The target was the lipase helper protein from Pseudopedobacter.

Target sequence: MKRFFVTASLAMGLLMSAYAQDQKPAVKIPYYSQEFLDELKATPEQKAAINKLMDDFKAESKKVKANTALSEDEKKAEIAKLTKDRTAAYYKVLNEEQNQYIKTKRKQLATEATQTN

Starting minibinder sequence: DELIIILYDYQNQIDMLEEDLAKGLKDNPEFKKKAKTILESVDDTLFYAENNSDDPEIKKLVKIVEKQAVDLYLKVIDQL

Here is the predicted structure of the unmutated complex.
């Protein structure tokens, strides 16, 4: 029997308390925001494709949530798969320069997250 | 390790959002903005970590954070 429920509750309490005292939130990339898509210089066609990826993900995820033939663990597995498929498709919409921009930004943010004072 | 620190940060941020849900903030605009930002950005980090690390601690943390993110998303899908 997995103890995730009890362990998660205890870890949640400890992390919330310690994290609130020491937290410097890592900068997050808002991949689907209008601001970030402008930063990437995404074309109107790329923006439409990316918006459609999120819309399709939401629609499929709602179908998974409503599917009474699936257990809760099966629903979660299907959502995780849809998420990975959406993420992979996001990068395929973008050109090489845009993908390189994200790769560089991700490395910069990871480096900054380890430079705590 | 940088990736471990980032993944723990996501875990904590999701934990804080779950606390906000318990307080009834599901329809609060600031909650929705934070949840959207966290849930959209965590997917890339999980994808990256899963494909670029052989560290067993990171693999374990990826599964934990993935589960937490999916659990939260299922609770708030209609608000986002």

All structures and binding effects described here were predicted by computation, and none was measured.

## Step 1: I38F, D71L, L74I

With I38F in helix 2 and D71L and L74I in helix 3, the binder scored far below the starting design, which remained the baseline. Originally, I38 had rested against target K28, D71 had formed a salt bridge with target K76, and L74 had lain among target K65, K76 and I79. The variant could not be placed reliably, so the loss of the acid facing K76 was only one possible cause.

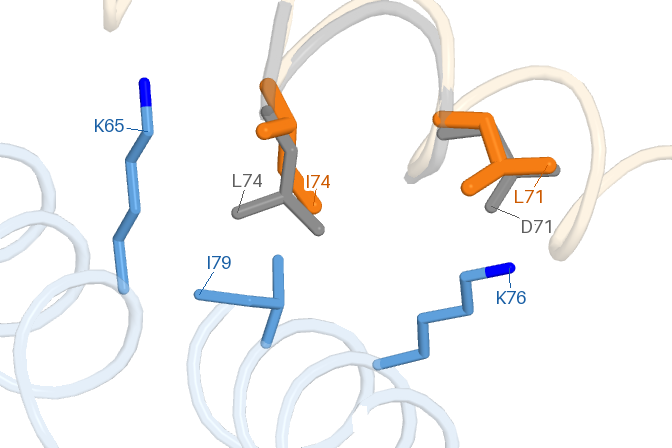
L74I and D71L, overlaid on the earlier pose near target K65, K76 and I79, with old side chains in gray, new ones in orange and target residues in blue. Here and below, any dashes link polar atoms that lie close in one sampled model; the discussion ignores those that don't recur across predictions.

## Step 2: Q13K

The helix 1 mutant Q13K was predicted to bind more weakly than the baseline. The glutamine had grazed target P25, and the lysine only brushed target A26, but binder D9 lost its salt bridge with target K28. An added positive charge may have disturbed that nearby pairing.

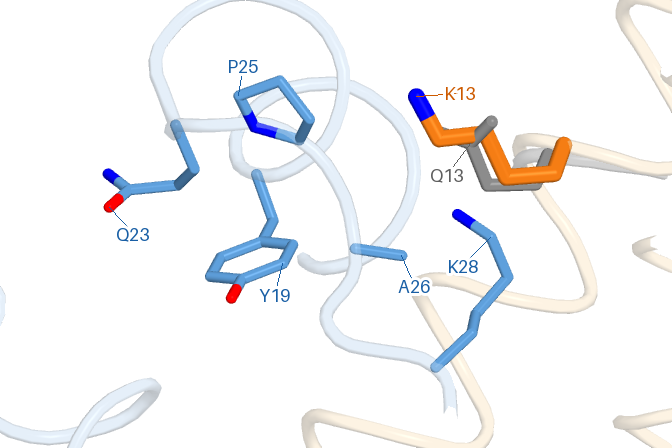
Q13K with target P25, A26 and K28.

## Step 3: I38Q, E40T, E66W

Combining I38Q and E40T in helix 2 with E66W in helix 3 put the score far below the baseline. I38 had touched target K28, E40 had touched target M54, and E66 had met target A80 while pairing with K84. Tryptophan cannot form that salt bridge, but no dependable model of the complex emerged to show which change mattered.

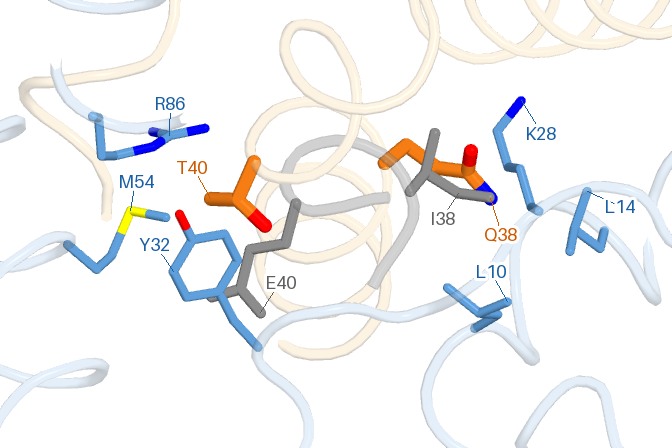
E40T and I38Q with target K28, Y32, M54 and R86.

## Step 4: Q11W, Y48E, L80E

A variant carrying Q11W, Y48E and L80E was predicted to bind far more weakly. Of the replaced residues, only Y48 in helix 2 had made steady contact, against target R106. The variant's position on the target was uncertain, and the contacts left the decline unexplained.

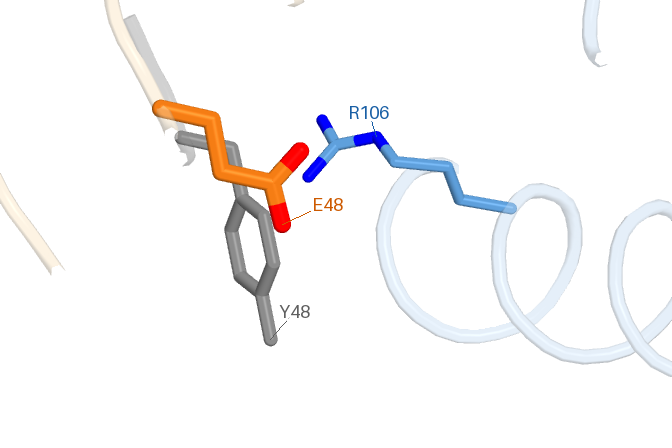
Y48E beside target R106.

## Step 5: E2K, Q11M, D78S

Together, E2K, Q11M and D78S scored far below the baseline. At the start of helix 1, E2 had leaned on target A110 and T114, whereas the lysine hydrogen-bonded to target T111. Binder position 11 still made no steady contact, and position 78 lost its faint touch on target K62 and K65. Removing acids may have suited this lysine-rich target poorly, although the mutations were not separated.

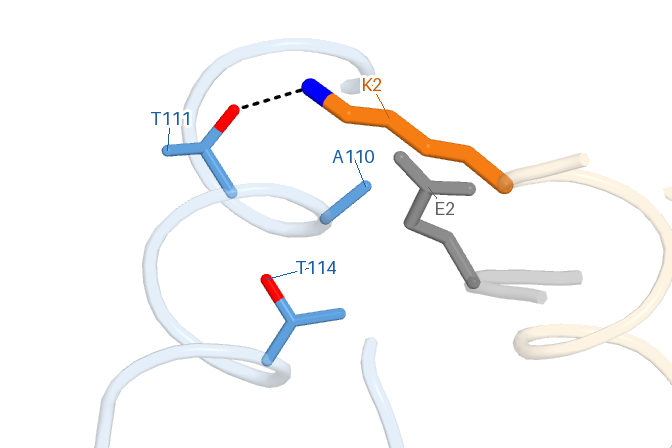
E2K with target A110, T111 and T114.

## Step 6: L74Y

With L74Y alone, the binder was predicted to bind more tightly, and this design became the baseline. In helix 3, the tyrosine kept the leucine's contacts with target K65, K76 and I79, including the backbone hydrogen bond to K65. It also reached target E72 and K75 and hydrogen-bonded to E72. A longer side chain with a polar tip probably suited this patch, where nonpolar carbon lies beside charged groups, enough to outweigh binder D71's lost packing against target K76.

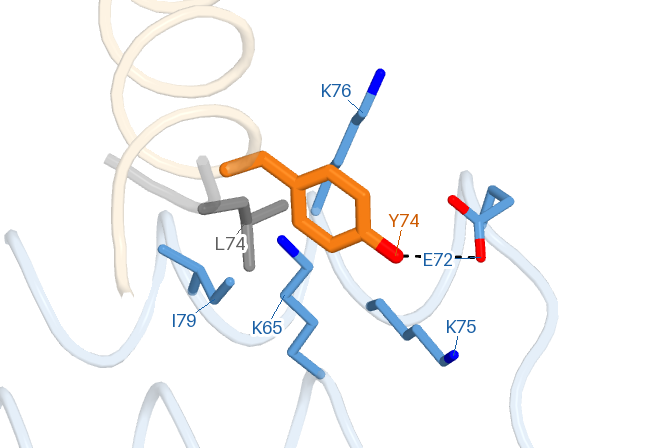
L74Y among target K65, E72, K75, K76 and I79.

## Step 7: Y10F, E66K, Y74L

Introducing Y10F and E66K alongside the reversion Y74L gave a score far below the new baseline. The leucine no longer reached target E72 or K75, F10 lost the contact with target K28, and K66 gave up the salt bridge to target K84. The binder shifted, and its E50 also parted from K84. Because the fall exceeded the gain from L74Y, the other mutations probably contributed, perhaps through repulsion between binder K66 and target K84.

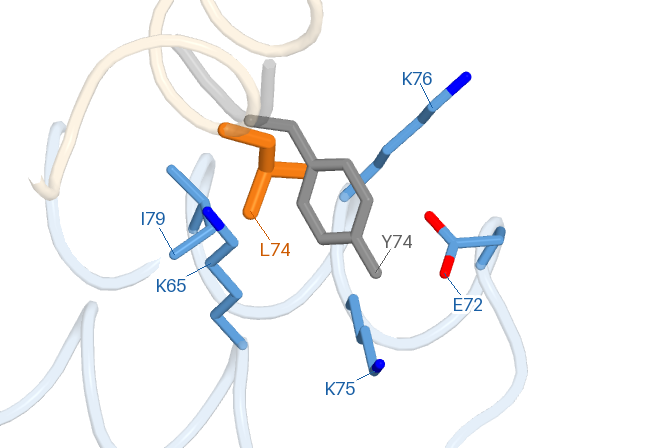
Y74L among target K65, E72, K75, K76 and I79.

## Step 8: D9L, S41F, F47M

The combination of D9L, S41F and F47M was predicted to bind far more weakly. In helix 1, D9 had bonded to the backbone of target A26 and paired with K28; the leucine side chain, capable of neither, met target Y19. In helix 2, position 41 moved from target Y31 to I29 and P30, while position 47 kept target T87 but exchanged A88 and Y91 for K84. The binder also moved as a whole, obscuring each mutation's share.

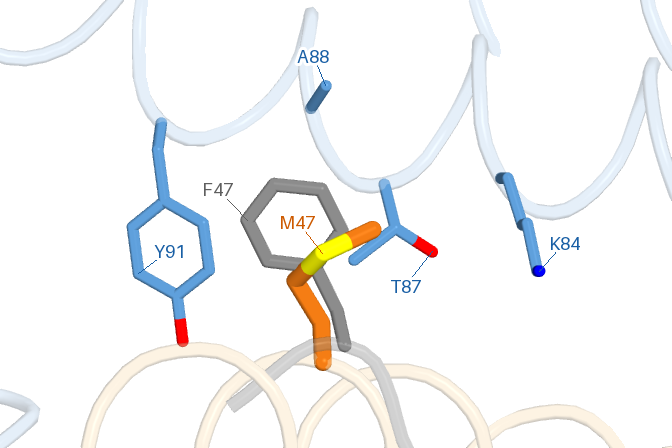
F47M with target K84, T87, A88 and Y91.

## Step 9: M16R, F47Q, Y74D

M16R, F47Q and Y74D yielded a design that scored far below the baseline. M16 had lacked a steady partner, but F47 had covered target T87, A88 and Y91, and Y74 had filled the patch around target E72 and I79. Losing both rings and bringing an acid toward E72 were plausible costs, although the new complex was too uncertain to confirm them.

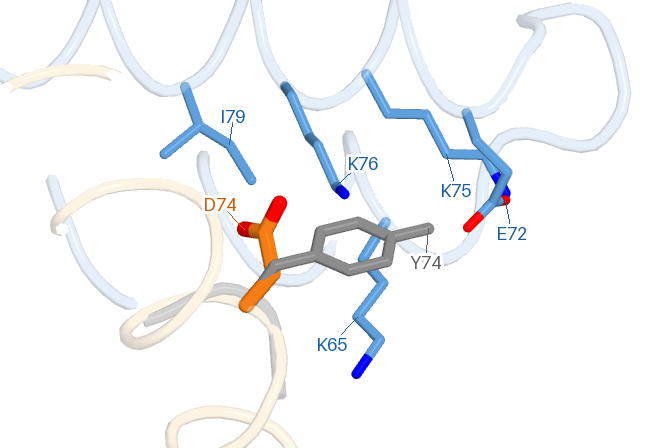
Y74D, overlaid on the earlier pose, with target K65, E72, K75, K76 and I79.

## Step 10: E2R, D9F, F47T

After E2R, D9F and F47T, the binder was predicted to bind much more weakly. R2 still touched target A110, but F9 lay against target P25 in place of the aspartate's polar bonds to A26 and K28. The small T47 retained only target T87. Binder I5, I6 and Y10 also lost contacts, suggesting that helix 1 had loosened.

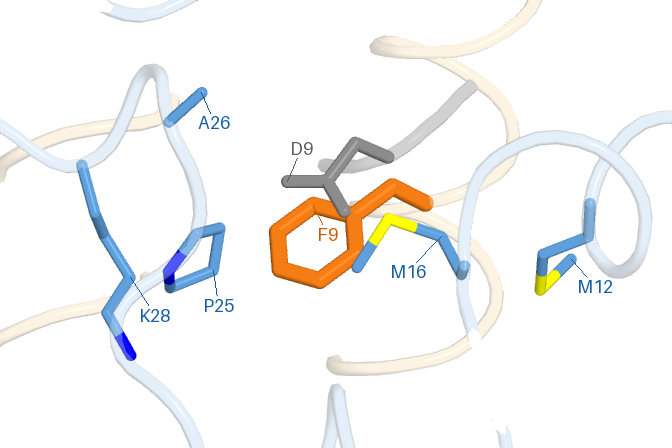
D9F with target P25, A26 and K28.

## Step 11: S41W

On its own, S41W in helix 2 scored far below the baseline. The serine had sat against target Y31, whereas the tryptophan lay on target K28 and I29 and hydrogen-bonded to the I29 backbone. Binder Y10 gained a bond to the backbone of target V27, but binder E2, D9 and Y10 all lost packing. The bulky ring apparently found room at the expense of helix 1.

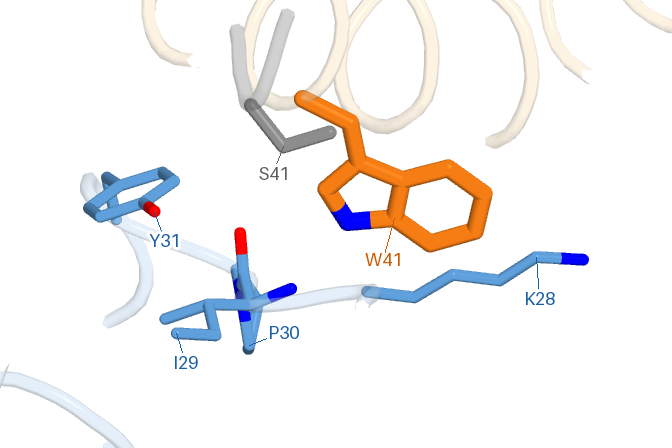
S41W with target K28, I29, P30 and Y31.

## Step 12: D9E

The conservative mutation D9E left the binder predicted to bind more weakly. The glutamate still touched target A26, but lost the hydrogen bond to its backbone and the salt bridge with target K28. Neighbouring contacts rearranged, with binder S41 leaving target Y31 for K28. Since the charge was unchanged, the shorter reach of aspartate seemed to matter, consistent with the loss of the same bonds by leucine and phenylalanine.

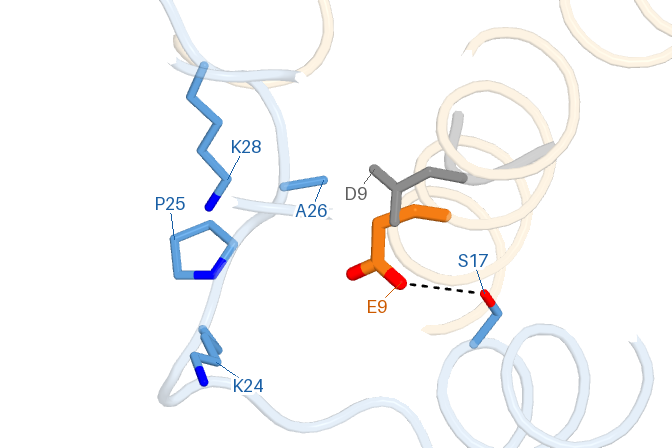
D9E with target P25, A26 and K28.

## Step 13: E2P, Y48Q, I77L

A design with E2P, Y48Q and I77L, one in each helix, scored above the baseline and replaced it. P2 kept the contact with target A110 and added T114, Q48 lay against target R106 as the tyrosine had, and L77 kept target K62 and K65 but not S61. Binder F47 lost its contact with target Y91. Proline is often tolerated in a helix's first turn and may have fitted well here, but these modest changes did not clearly explain the gain, which belonged to the set as a whole.

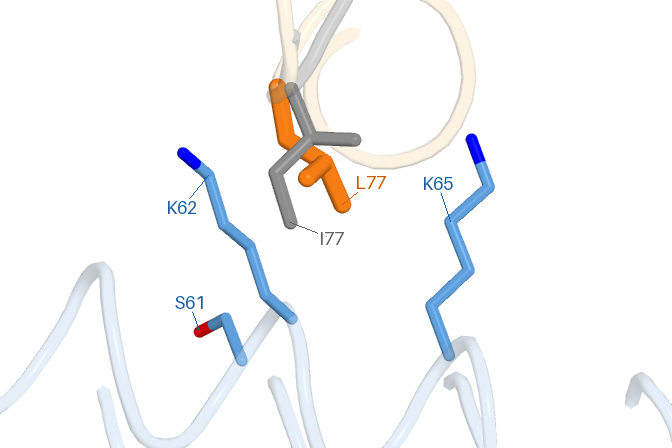
I77L with target S61, K62 and K65, the old binder overlaid on the new pose.

## Step 14: L39Y

L39Y in helix 2 scored about level with the new baseline and was not kept. The leucine had made no steady contact, whereas the tyrosine met target M54 and F57 and formed a backbone hydrogen bond with target R86. Nearby, binder F47 traded target A88 for Y91, and binder D44 lost its packing against Y91. These gains and losses may have cancelled out.

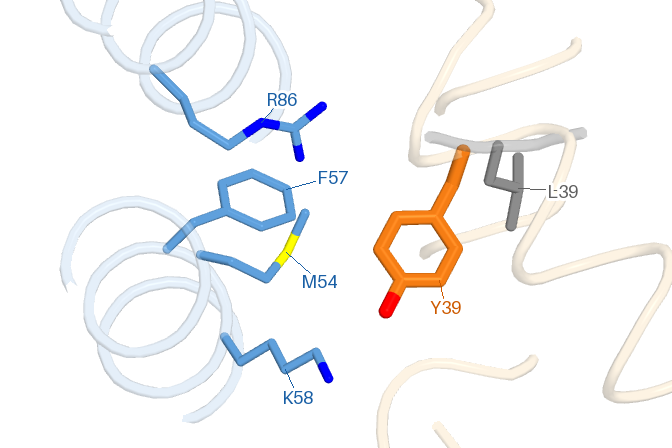
L39Y with target M54, F57, K58 and R86.

## Step 15: I6V, T37E, L39Y

When I6V and T37E accompanied L39Y, the design was predicted to bind more weakly than the baseline. V6 still touched target A110, and E37, like the threonine, only skimmed target K28. Y39 repeated its earlier contacts and added a hydrogen bond to target K58. As L39Y alone had been neutral, the cost probably involved I6V or T37E, although the contacts showed no clear reason.

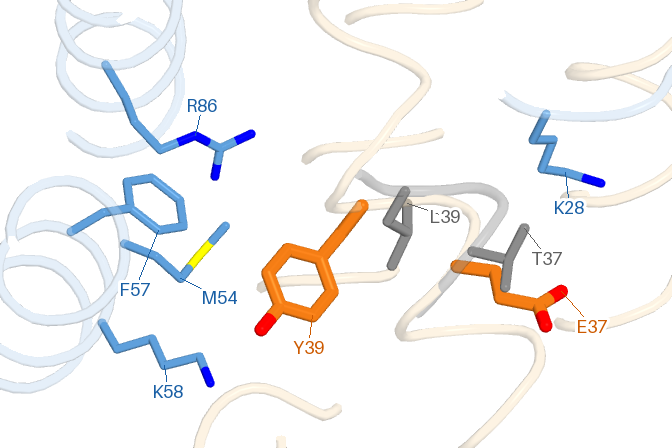
L39Y and T37E with target K28, M54, F57, K58 and R86.

## Step 16: Q13D, E40D, D43M

With Q13D, E40D and D43M, predicted binding was essentially unchanged, and the baseline stood. M43 stayed against target T83 but lost the salt bridge to target R86, which D40 took up while leaving target M54. Similarly, position 13 left target P25 to pair with K28 as binder D9 released it. The binder shifted, and the passing of these basic residues to other acids may have preserved the score.

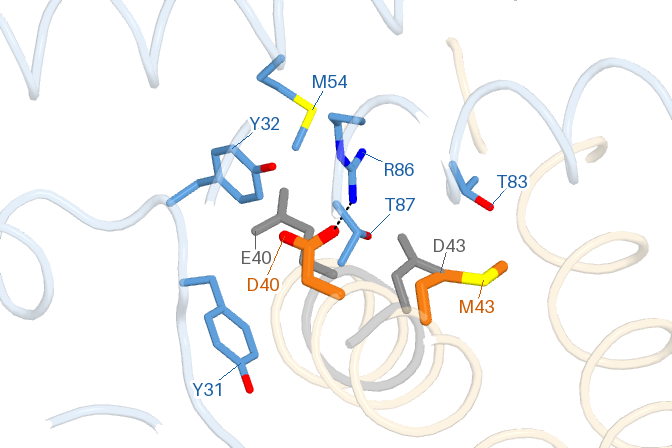
E40D and D43M with target Y32, M54, T83 and R86.

## Step 17: E40D

Tested alone, E40D scored on a par with the baseline and was not adopted. The shorter acid in helix 2 kept target Y32 but no longer reached M54, suggesting that this contact was dispensable. It did not pair with target R86 here, where binder D43 was still present.

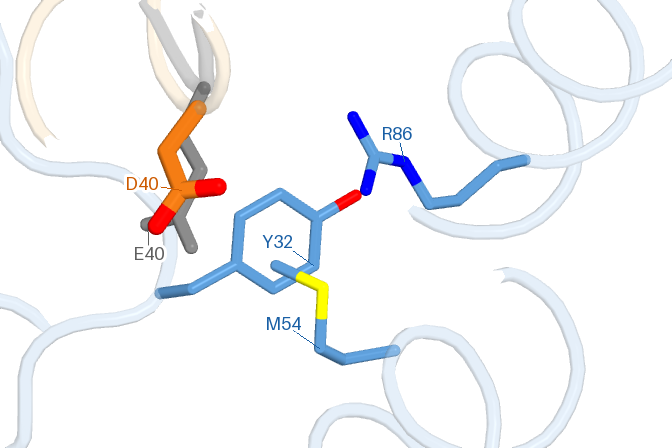
E40D with target Y32, M54 and R86.

## The final design and the target's preferences

The best design came from step 13. It carried E2P, Y48Q, L74Y and I77L, had a confidently modelled interface, and was predicted to bind far more tightly than the starting design.

Final sequence: DPLIIILYDYQNQIDMLEEDLAKGLKDNPEFKKKAKTILESVDDTLFQAENNSDDPEIKKLVKIVEKQAVDLYYKVLDQL

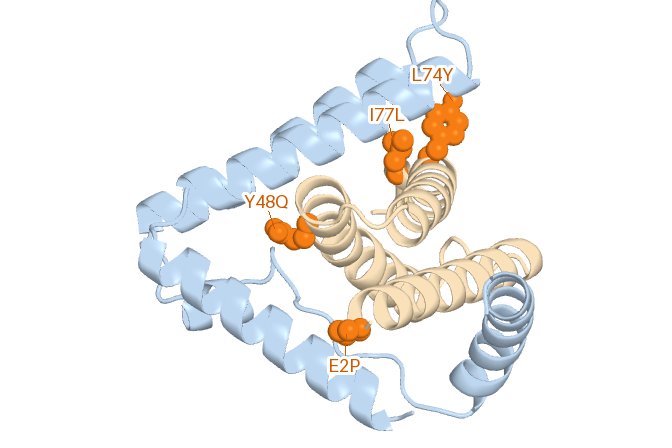
The final complex, with the target in pale blue, the binder in pale orange and the side chains that differ from the start as orange spheres.

The predictions favored a binder that met the target's basic residues with acids: binder D9 with target K28, D43 with R86, D44 with R106, E50 and E66 with K84, and D71 with K76. Binder D44, never mutated, also hydrogen-bonded to target Y31 and Y91. Placement appeared to matter as well as charge, since position 9 preferred aspartate to glutamate, whereas position 40 accepted either.

The clearest favorable choice was tyrosine at binder position 74, offering a ring for packing and a hydroxyl for target E72. Serine was preferred to a bulky aromatic at position 41. Phenylalanine at 47, over target T87 and A88, was supported only by combined mutations, as was the set of P2, Q48 and L77. The predictions favored avoiding lysine at 13 and, less certainly, basic residues at 2 and 66 or the loss of the rings at 47 and 74. Extra contacts, as at 39, were not enough; the favored pattern extended the interface while keeping its existing polar bonds.